# Reviewing an antibody Fv against a VOC family protein

The target is a VOC family protein from Actinomycetota.

Target sequence: MTQTATPNPVTWFEIHSADPDRTKAFYGSVFGWTFDDSMPGYSMIDLGDGAPIGGGIAHNDNQYPNDAVFLVQVPDVAAALAAVTEHGGSVVAEQQQTPIGLTFGYAANPDGSVFGVWCPPAE

Starting Fv, numbered sequentially along each chain: VH: EVQLQQSGAEVVRSGASVKLSCTASGFKIKNYDIHWVKQRPEKGLEWIGWIDTDGDSYYVPKFQGKATMTADTSSNTAYLQLSSLTSEDTAVYYCNAMMDAIGHFADYWGQGTLVTVSA VL: DIVMTQSQKFMSTSVGDRVSITCKASQNVGNLLAWYQQKPGQSPKLMIYSASTRYTGVPDRFTGSGSGTDFTLTISNMQSEDLADYFCQQMNSRPWTFGAGTKLELK

Computed backbone of the complex, before any changes:
């Protein structure tokens, strides 16, 4: 019997929206969220310095469902996606990398619920 | 409107120091990696270093000891100090702000500051 | 340090032409390659990142291709406003390094 390592934490959430202005207005009115819109196609959510996780709103251009997903932080995105497949899930988007070195991917559990995996850039 | 506004051109004597500024509007510098880049016509573009979102500074080895980078989040301004100036330090210096997010990237540049080192 | 080589320092072209600018990395950089445009007196402007992804606001006549060590920026239907210096940059390993540039000039 192999002992398991420390659980990989959920450290990010993401709202996918075809109408990000309306979505921001809603969460701003209901929960007091504020946003940084300086990044093209992505609104960073300001939840305060002490918030346990951060999040963003991705403008999906109707390419994906309007939904909200959590993202699990993992040391190796490709390995995590392979493990998803090995345990009865499926890969929705293979590992991709943004320019500074952040890696990410999306998967679904056996019931079809979508979630993300990500790894911050190496030092 | 997103903008990085750099301080004006400098003419400084060899051996002196100079401190350049880069002020952001439309975003908070604490959320971006802030880089500095040196450009000379015949030598091209060289990265000097950056301050990450945790506030830690990293220097390319050839600029260690030459450059000092700081950031003041209250004024939303990053600074580059260059010490012991020589003619090799005559260049245009750019600040650059970058951020990765899940599947997204932002890249902003200041207008550049010319530093001229006189004998 | 990873050396980025742009073997063509100058390229003569005409409005309407298809232009291809090449860049070679001394080591495998995967797709972590950016292309910048710079006009005289201006700061660099990001055109392509991750080898082939167009940055926001960049016309679709600009395309990036390649992976590993060999990369190409192609400008279809070249316009007069596209006359500039073009630099590649790798973002695979710090320090990030630039090519020496390729200047597009009118014939």
């Amino acid at each position: 019997m192999t002992q398991t390592a420390t659980p990989n934490p959920v450290t990010w959430f993401e709202i996918h929206s075809a109408d990000p202005d309306r979505t921001k207005a809603f969460y701003g009115s209901v929960f007091g969220w504020t946003f940084d819109d300086s990044m093209p196609g992505y609104s960073m959510i300001d939840l305060g310095d002490g918030a346990p996780i951060g999040g963003g709103i991705a403008h999906n251009d109707n390419q994906y469902p309007n939904d909200a997903v959590f993202l699990v932080q993992v040391p190796d995105v490709a390995a995590a996606l392979a493990a998803v497949t090995e345990h009865g899930g499926s890969v929705v988007a293979e590992q991709q990398q943004t320019p500074i070195g952040l890696t990410f991917g999306y998967a679904a559990n056996p019931d079809g619920s979508v979630f993300g995996v990500w790894c911050p850039p190496a030092e | 409107e997103v903008q990085l506004q750099q301080s004006g051109a400098e003419v400084v004597r060899s051996g002196a120091s100079v401190k350049l500024s880069c002020t952001a509007s439309g975003f908070k510098i604490k959320n971006y990696d802030i880089h500095w880049v040196k450009q000379r016509p015949e030598k091209g573009l060289e990265w000097i270093g950056w301050i990450d979102t945790d506030g830690d500074s990293y220097y390319v080895p050839k600029f260690q000891g030459k450059a000092t980078m700081t950031a003041d989040t209250s004024s939303n301004t990053a600074y580059l100090q260059l010490s012991s100036l020589t003619s090799e330090d005559t260049a245009v210096y750019y600040c650059n702000a970058m951020m990765d997010a899940i599947g997204h990237f932002a890249d902003y540049w200041g207008q550049g500051t010319l530093v001229t080192v006189s004998a | 340090d990873i050396v980025m080589t742009q073997s063509q320092k100058f390229m003569s072209t005409s409005v309407g032409d298809r232009v291809s600018i090449t860049c070679k990395a001394s080591q495998n950089v995967g797709n972590l390659l950016a292309w910048y445009q710079q006009k005289p007196g201006q700061s660099p402007k990001l055109m392509i990142y991750s080898a082939s992804t167009r940055y926001t606001g960049v016309p679709d006549r600009f395309t990036g291709s390649g992976s590993g060590t060999d990369f190409t920026l192609t400008i279809s239907n070249m316009q007069s406003e596209d006359l500039a210096d073009y630099f590649c940059q790798q973002m695979n390993s710090r320090p990030w390094t630039f090519g020496a540039g390729t200047k597009l000039e009118l014939k």

All structures and effects on binding reported here are computed predictions, not measurements.

## The heavy CDR3 loop and nearby light chain

The first mutant changes heavy glycine 103 to serine, heavy phenylalanine 105 to proline and light tyrosine 49 to leucine. Gly103 grazes target Thr98 and Phe104, Phe105 rests on target Pro99 and Ile100, and Tyr49 also lies against Pro99. When modeled, the combination appears to impair binding severely. No reliable pose emerges, though removing both aromatic rings around target Pro99 is a plausible cause.

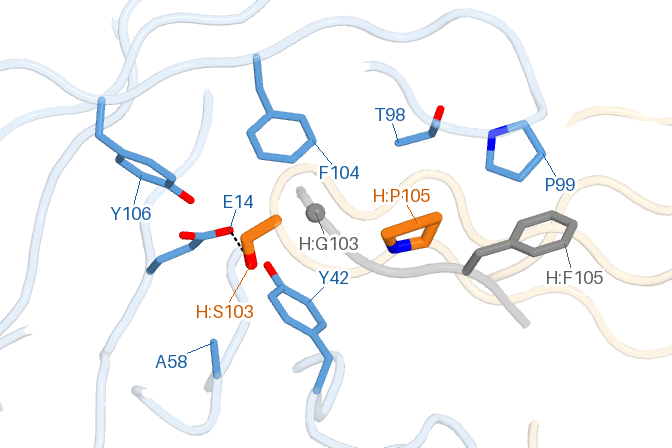
Heavy phenylalanine 105 to proline and glycine 103 to serine near target Thr98, Pro99 and Phe104, with old side chains gray, new ones orange and target residues blue. The close-ups each come from a single predicted structure, whose polar contacts are dashed; the description keeps to bonds found in a majority of the models.

The next changes are heavy histidine 104 to tryptophan, light tyrosine 55 to leucine and light tryptophan 96 to valine. His104 sits against target Met39, Gly41 and Tyr42 and hydrogen-bonds to the Gly41 backbone. Tyr55 has no lasting target contact, and Trp96 brushes target Ile100. Were the binder to take on these changes, the predicted result would be a large loss of binding. The complex cannot be placed confidently. Tryptophan may crowd the histidine site, or the smaller light residues may leave CDR3 unsupported.

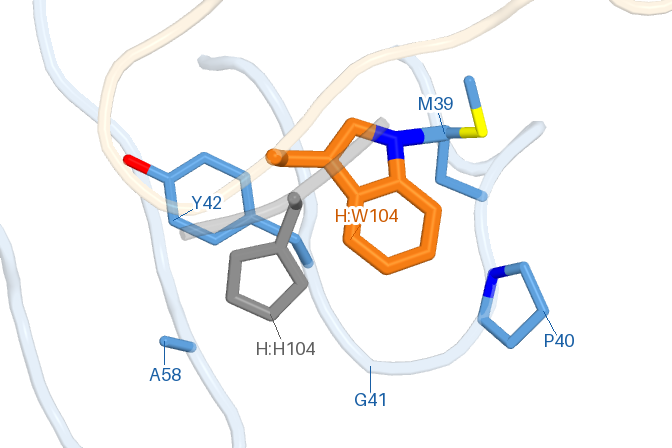
Heavy histidine 104 to tryptophan beside target Met39, Pro40, Gly41 and Tyr42.

Another mutant takes heavy alanine 106 to arginine, heavy tyrosine 108 to valine and light tyrosine 49 to alanine. Ala106 touches target Met39, Tyr108 leans on target Ser38 and bonds to its backbone, and Tyr49 meets target Pro99. Against the target, this form is predicted to perform worse than the current lead, still the starting design. Arg106 picks up a backbone bond to Ser38 and Ala49 still reaches Pro99, but Val108 falls out of contact and heavy His104 loses its bond to target Gly41. The new bond apparently cannot offset the looser fit along this target loop.

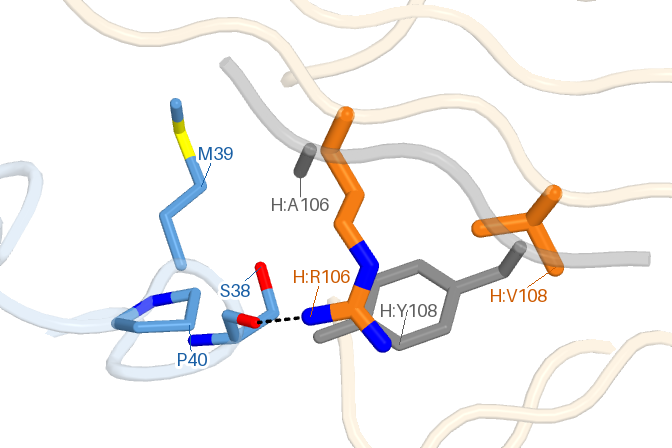
Heavy alanine 106 to arginine and tyrosine 108 to valine by target Ser38, Met39 and Pro40.

Heavy tyrosine 32 to lysine is paired with heavy glycine 103 to serine and light tyrosine 55 to serine. Tyr32 hydrogen-bonds to target Ser38, Gly103 skims target Thr98 and Phe104, and Tyr55 makes no steady contact. Introducing these changes sharply lowers predicted affinity. There is no dependable pose to explain why. Ser103 and the removal of light Tyr55 have each now featured twice in heavy losses, but always with other changes.

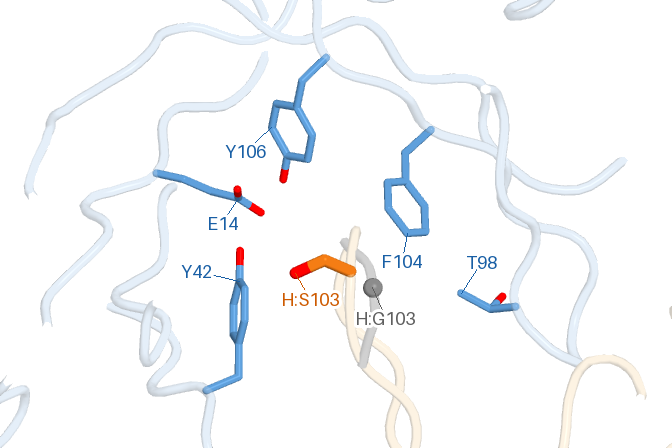
Heavy glycine 103 to serine among target Glu14, Tyr42, Thr98, Phe104 and Tyr106.

## The CDR3 tip and the target's strands

Here heavy isoleucine 102 goes to proline, heavy histidine 104 to asparagine and light tyrosine 49 to phenylalanine. Ile102 nestles among target Glu14, Leu71, Leu102, Phe104 and Trp118. His104 holds the target's Met39 to Tyr42 stretch, and Tyr49 touches target Pro99. The changes render the binder less potent in the prediction. Pro102 meets target Trp12, Leu71 and Trp118, and Phe49 adds target Thr98. Asn104 bonds to the backbone of target Pro40 instead of Gly41, while heavy Ala101 leaves target Met39. A shifted grip on that loop may be the cost.

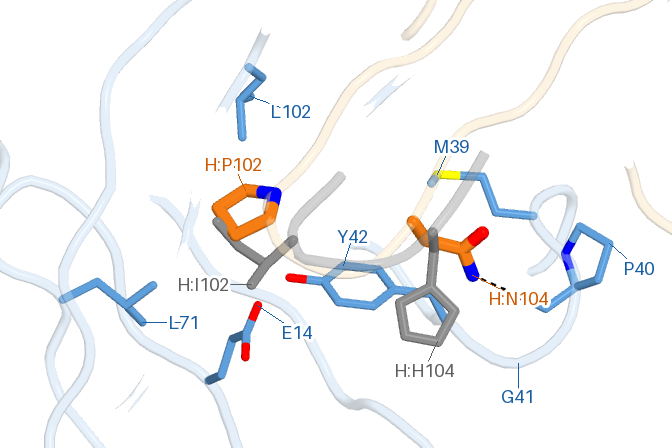
Heavy isoleucine 102 to proline and histidine 104 to asparagine, with target Pro40, Gly41, Tyr42 and Leu71.

The following mutant changes heavy glycine 26 to histidine, aspartate 100 to glutamate and isoleucine 102 to leucine. Gly26 grazes target Ser38, and Ile102 fills the largely hydrophobic pocket. Asp100 hydrogen-bonds to target Thr98 and to the backbone of target Ile100, Gly101 and Leu102. With these changes, the binder is expected to bind about as tightly. Glu100 keeps the Thr98 bond but not the backbone bonds, Leu102 contacts target Leu71 and Phe104, and His26 stays peripheral. Heavy Lys28 and Asn31 gain bonds to target Asp36, and heavy Lys30 pairs with target Asp46, perhaps compensating. The current lead stays.

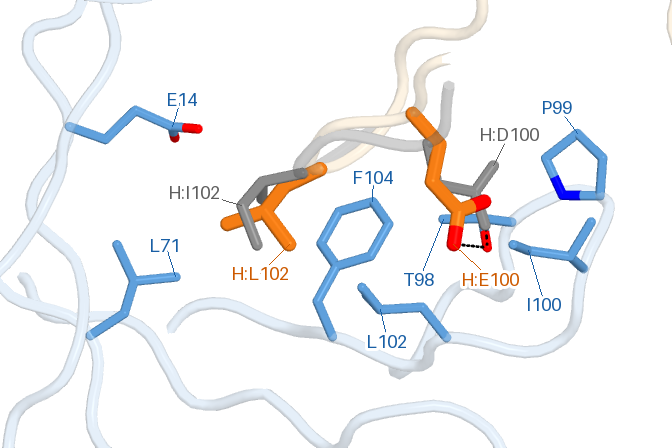
Heavy isoleucine 102 to leucine and aspartate 100 to glutamate near target Leu71, Thr98, Ile100 and Phe104.

## Around target Thr98, Pro99 and Ile100

Heavy aspartate 100 to lysine comes with heavy phenylalanine 105 to tryptophan and light tyrosine 49 to threonine. Asp100 bonds to target Thr98 and the turn after it, Phe105 covers target Pro99 and Ile100, and Tyr49 flanks Pro99. As modeled, this mutant appears to impair binding. Trp105 and Thr49 keep their predecessors' partners, but Lys100 disengages and heavy His104 loses its backbone bond. The previous mutant's CDR1 gains recur without offsetting this. The turn probably favors a hydrogen-bond acceptor, which lysine's side chain cannot supply.

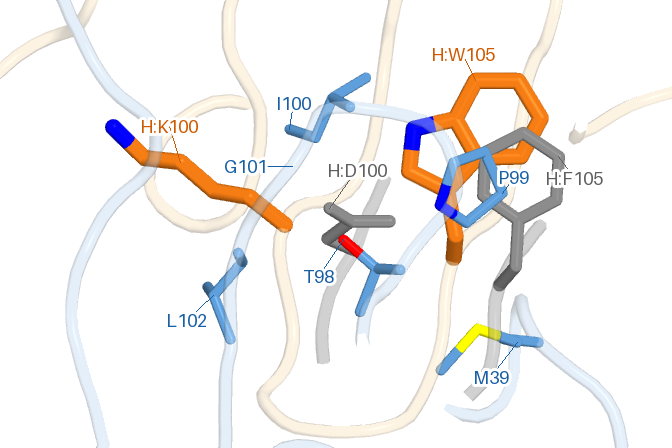
Heavy aspartate 100 to lysine and phenylalanine 105 to tryptophan along target Thr98 to Leu102.

Next come heavy methionine 98 to lysine, heavy alanine 101 to proline and light tyrosine 49 to arginine. These residues contact, respectively, target Ile100, target Met39 and Tyr42, and target Pro99. Were the binder to adopt all three, a major loss of binding would be expected. No trustworthy pose results. Positive charges beside nonpolar residues could be responsible, as could proline's constraint on the loop.

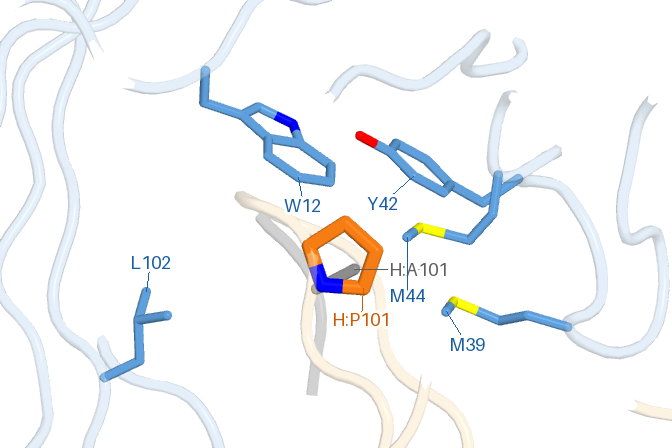
Heavy alanine 101 to proline near target Trp12, Met39, Tyr42 and Met44.

A further mutant changes heavy asparagine 31 to serine, aspartate 100 to proline and phenylalanine 105 to methionine. Asn31 brushes target Asp36, while Asp100 and Phe105 hold the turn containing target Pro99 and Ile100. This form is predicted to perform far worse than the current lead. Its placement is uncertain, but proline cannot reproduce the aspartate's hydrogen bonds and methionine lacks a flat ring, so the turn may lose both kinds of support.

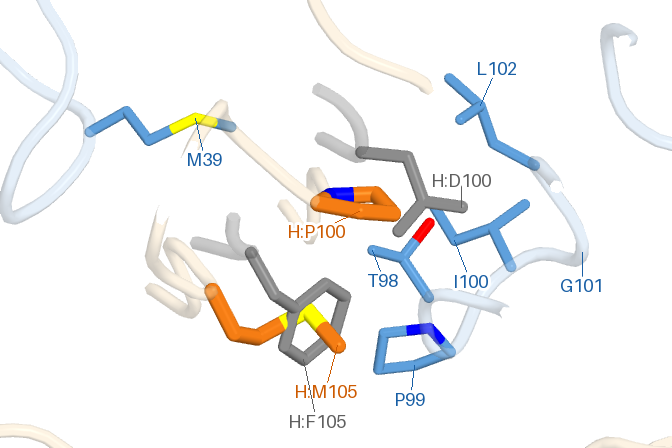
Heavy aspartate 100 to proline and phenylalanine 105 to methionine, overlaid on the earlier design's pose by target Thr98 to Leu102.

## The surface around target Phe104

Heavy tyrosine 32 goes to histidine, glycine 103 to glutamine and alanine 106 to threonine. Tyr32 bonds to target Ser38, Gly103 skims target Thr98 and Phe104, and Ala106 touches target Met39. Introducing this set lowers computed affinity. Gln103 bonds to target Glu14 and Tyr106 and lies against Tyr42 and Phe104, while Thr106 adds target Ser38. However, His32 lacks the Ser38 bond, heavy Met99 leaves Met39, and heavy Asp100 loosens its hold. There seems to be room at position 103, but the losses elsewhere may outweigh filling it.

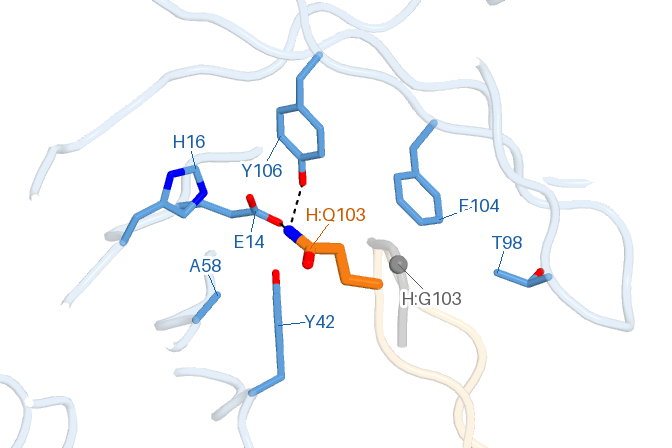
Heavy glycine 103 to glutamine among target Glu14, Tyr42, Phe104 and Tyr106.

Adjacent heavy residues change next: alanine 101 to valine, isoleucine 102 to arginine and glycine 103 to proline. Ala101 contacts target Met39 and Tyr42, Ile102 occupies the pocket by target Leu71, and Gly103 grazes target Phe104. Together they render the binder far less potent in the model. Val101 loses contact, Arg102 meets only target Trp12, and Pro103 rests on Phe104. Heavy His104 also lets go of target Gly41. A long cation probably suits this mostly nonpolar pocket poorly, and its new neighbors may distort the loop.

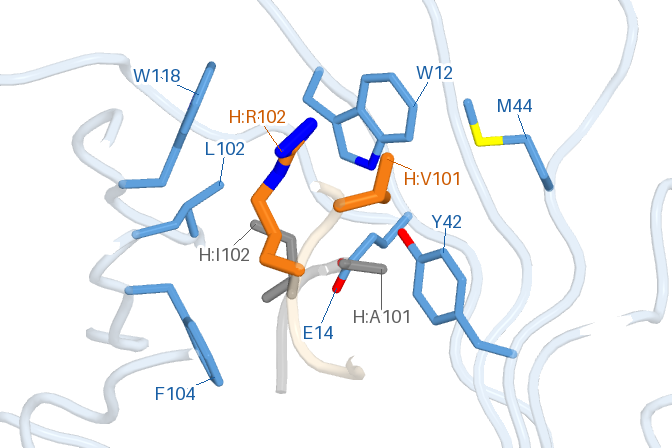
Heavy isoleucine 102 to arginine and alanine 101 to valine near target Trp12, Glu14, Tyr42 and Phe104.

Another mutant combines heavy methionine 99 to alanine, isoleucine 102 to proline and phenylalanine 105 to tyrosine. Met99 lies on target Met39 and Met44, Ile102 sits in the pocket, and Phe105 covers target Pro99 and Ile100. With these changes, the binder is expected to bind more tightly, and it becomes the current lead. Ala99 makes only glancing contact, Pro102 meets target Leu71 and Phe104, and Tyr105 keeps the same partners. The CDR1 bonds to target Asp36 and Asp46 return, but they also accompanied a loss, so contacts alone do not explain the gain. Proline may stiffen the tip usefully, although it did not help enough when paired with heavy Asn104.

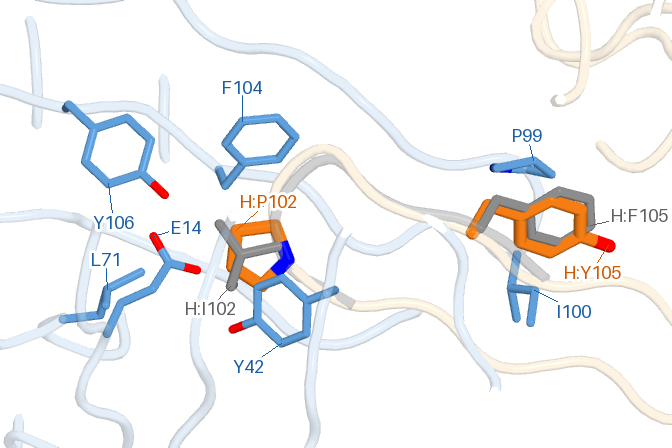
Heavy isoleucine 102 to proline and phenylalanine 105 to tyrosine, with target Leu71, Pro99, Ile100 and Phe104.

On this background, heavy phenylalanine 27 goes to leucine, heavy glycine 103 to aspartate and light arginine 94 to tyrosine. Phe27 rests on target Ser38, Gly103 grazes target Thr98 and Phe104, and Arg94 lies against target Glu123 and bonds to its backbone. The modeled changes appear to enhance binding, and all are carried forward. Asp103 sits on Phe104, Tyr94 keeps contact with Glu123 without the bond, and Leu27 skims target Asp36 and Ser38. Heavy Pro102 reaches target Glu14, and heavy Lys28 settles against Asp36. Closer packing may account for the gain, though no change is isolated.

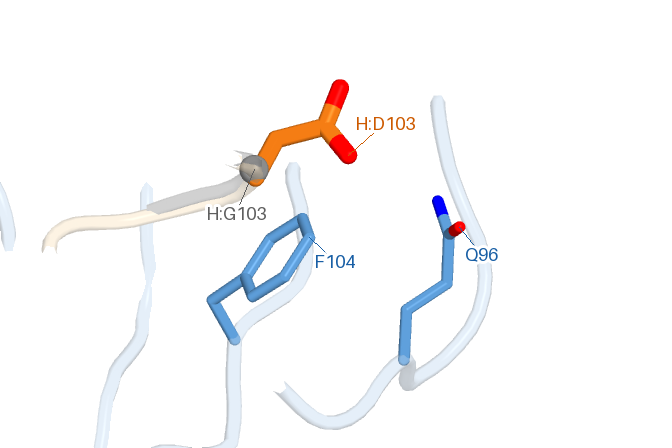
Heavy glycine 103 to aspartate beside target Gln96 and Phe104.

Then heavy aspartate 103 goes to tyrosine, light tyrosine 49 to aspartate and light methionine 91 to leucine. Asp103 touches target Phe104, and both light residues touch target Pro99. Were the binder to take these on, the predicted result would be improved binding, so this mutant becomes the current lead. Tyr103 spreads across target Tyr64, Gln96, Phe104 and Tyr106. Asp49 stays on Pro99 and Leu91 recedes. Light Leu32 and Trp96 engage target Gly101 and Ile100, respectively, while heavy Met98 leaves Ile100. A ring joining the target's aromatic cluster is the likeliest reason, though the light changes may contribute.

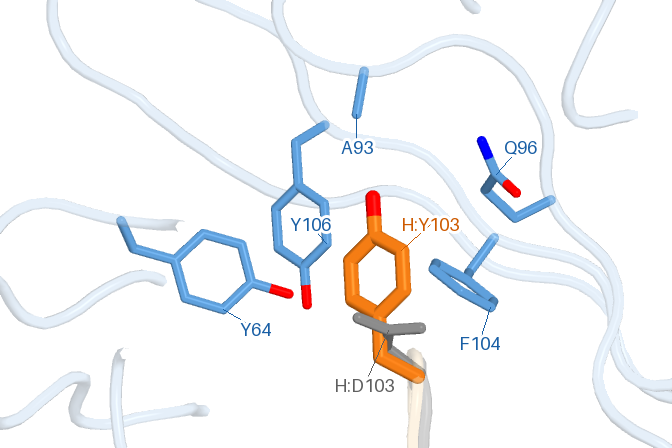
Heavy aspartate 103 to tyrosine among target Tyr64, Gln96, Phe104 and Tyr106.

## Polar contacts of the heavy chain

This mutant changes heavy asparagine 31 to lysine, aspartate 100 to glutamine and tyrosine 108 to arginine. Asn31 now bonds to target Asp36 and touches Met44, Asp100 bonds to target Thr98, and Tyr108 holds the target Ser38 backbone. The form is predicted to perform far worse than the current lead, and it is set aside. No confident placement is found. Disturbing several polar anchors together is a reasonable explanation, but their shares cannot be separated.

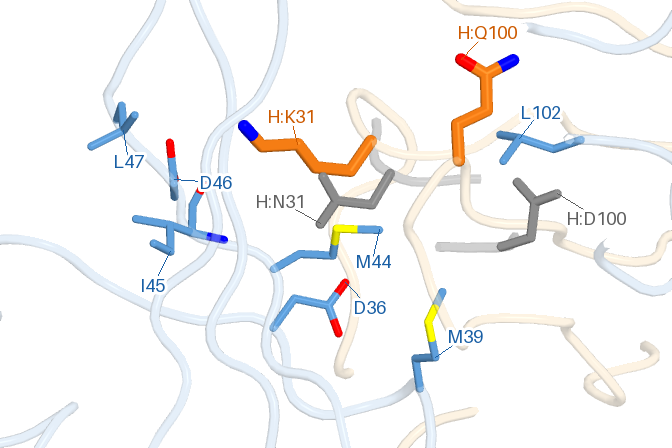
Heavy aspartate 100 to glutamine and asparagine 31 to lysine, overlaid on the earlier design's pose near target Asp36, Met44, Asp46 and Leu102.

## The resulting design and the target's preferences

The best design carries heavy Leu27, Ala99, Pro102, Tyr103 and Tyr105 with light Asp49, Leu91 and Tyr94. It is predicted to bind far better than the start, with a confidently modeled interface.

Final sequence: VH: EVQLQQSGAEVVRSGASVKLSCTASGLKIKNYDIHWVKQRPEKGLEWIGWIDTDGDSYYVPKFQGKATMTADTSSNTAYLQLSSLTSEDTAVYYCNAMADAPYHYADYWGQGTLVTVSA VL: DIVMTQSQKFMSTSVGDRVSITCKASQNVGNLLAWYQQKPGQSPKLMIDSASTRYTGVPDRFTGSGSGTDFTLTISNMQSEDLADYFCQQLNSYPWTFGAGTKLELK

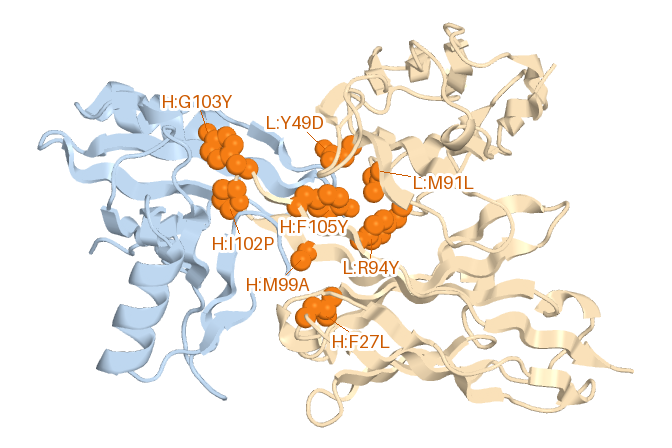
The whole final complex, with the target pale blue, the binder pale orange and side chains that differ from the start as orange spheres.

The predictions favor an interface centered on heavy CDR3, though every preference is inferred from grouped changes. They favor an acidic residue at heavy 100 for target Thr98, alanine at 101, a nonpolar residue at 102, and tyrosine at 103 against the aromatic cluster around target Phe104. Proline at 102 is present in every improved design. Histidine at heavy 104 suits the target Gly41 backbone, and an aromatic ring at heavy 105 suits target Pro99 and Ile100.

At the edge, the models favor keeping heavy Tyr32 and Tyr108 on target Ser38, with heavy Lys28, Lys30 and Asn31 facing target Asp36 and Asp46. Light 49 need not be aromatic. The predictions argue against positive charge at heavy 98, 100 or 102, proline at heavy 100, 101, 103 or 105, serine at heavy 103, and replacing several polar anchors at once.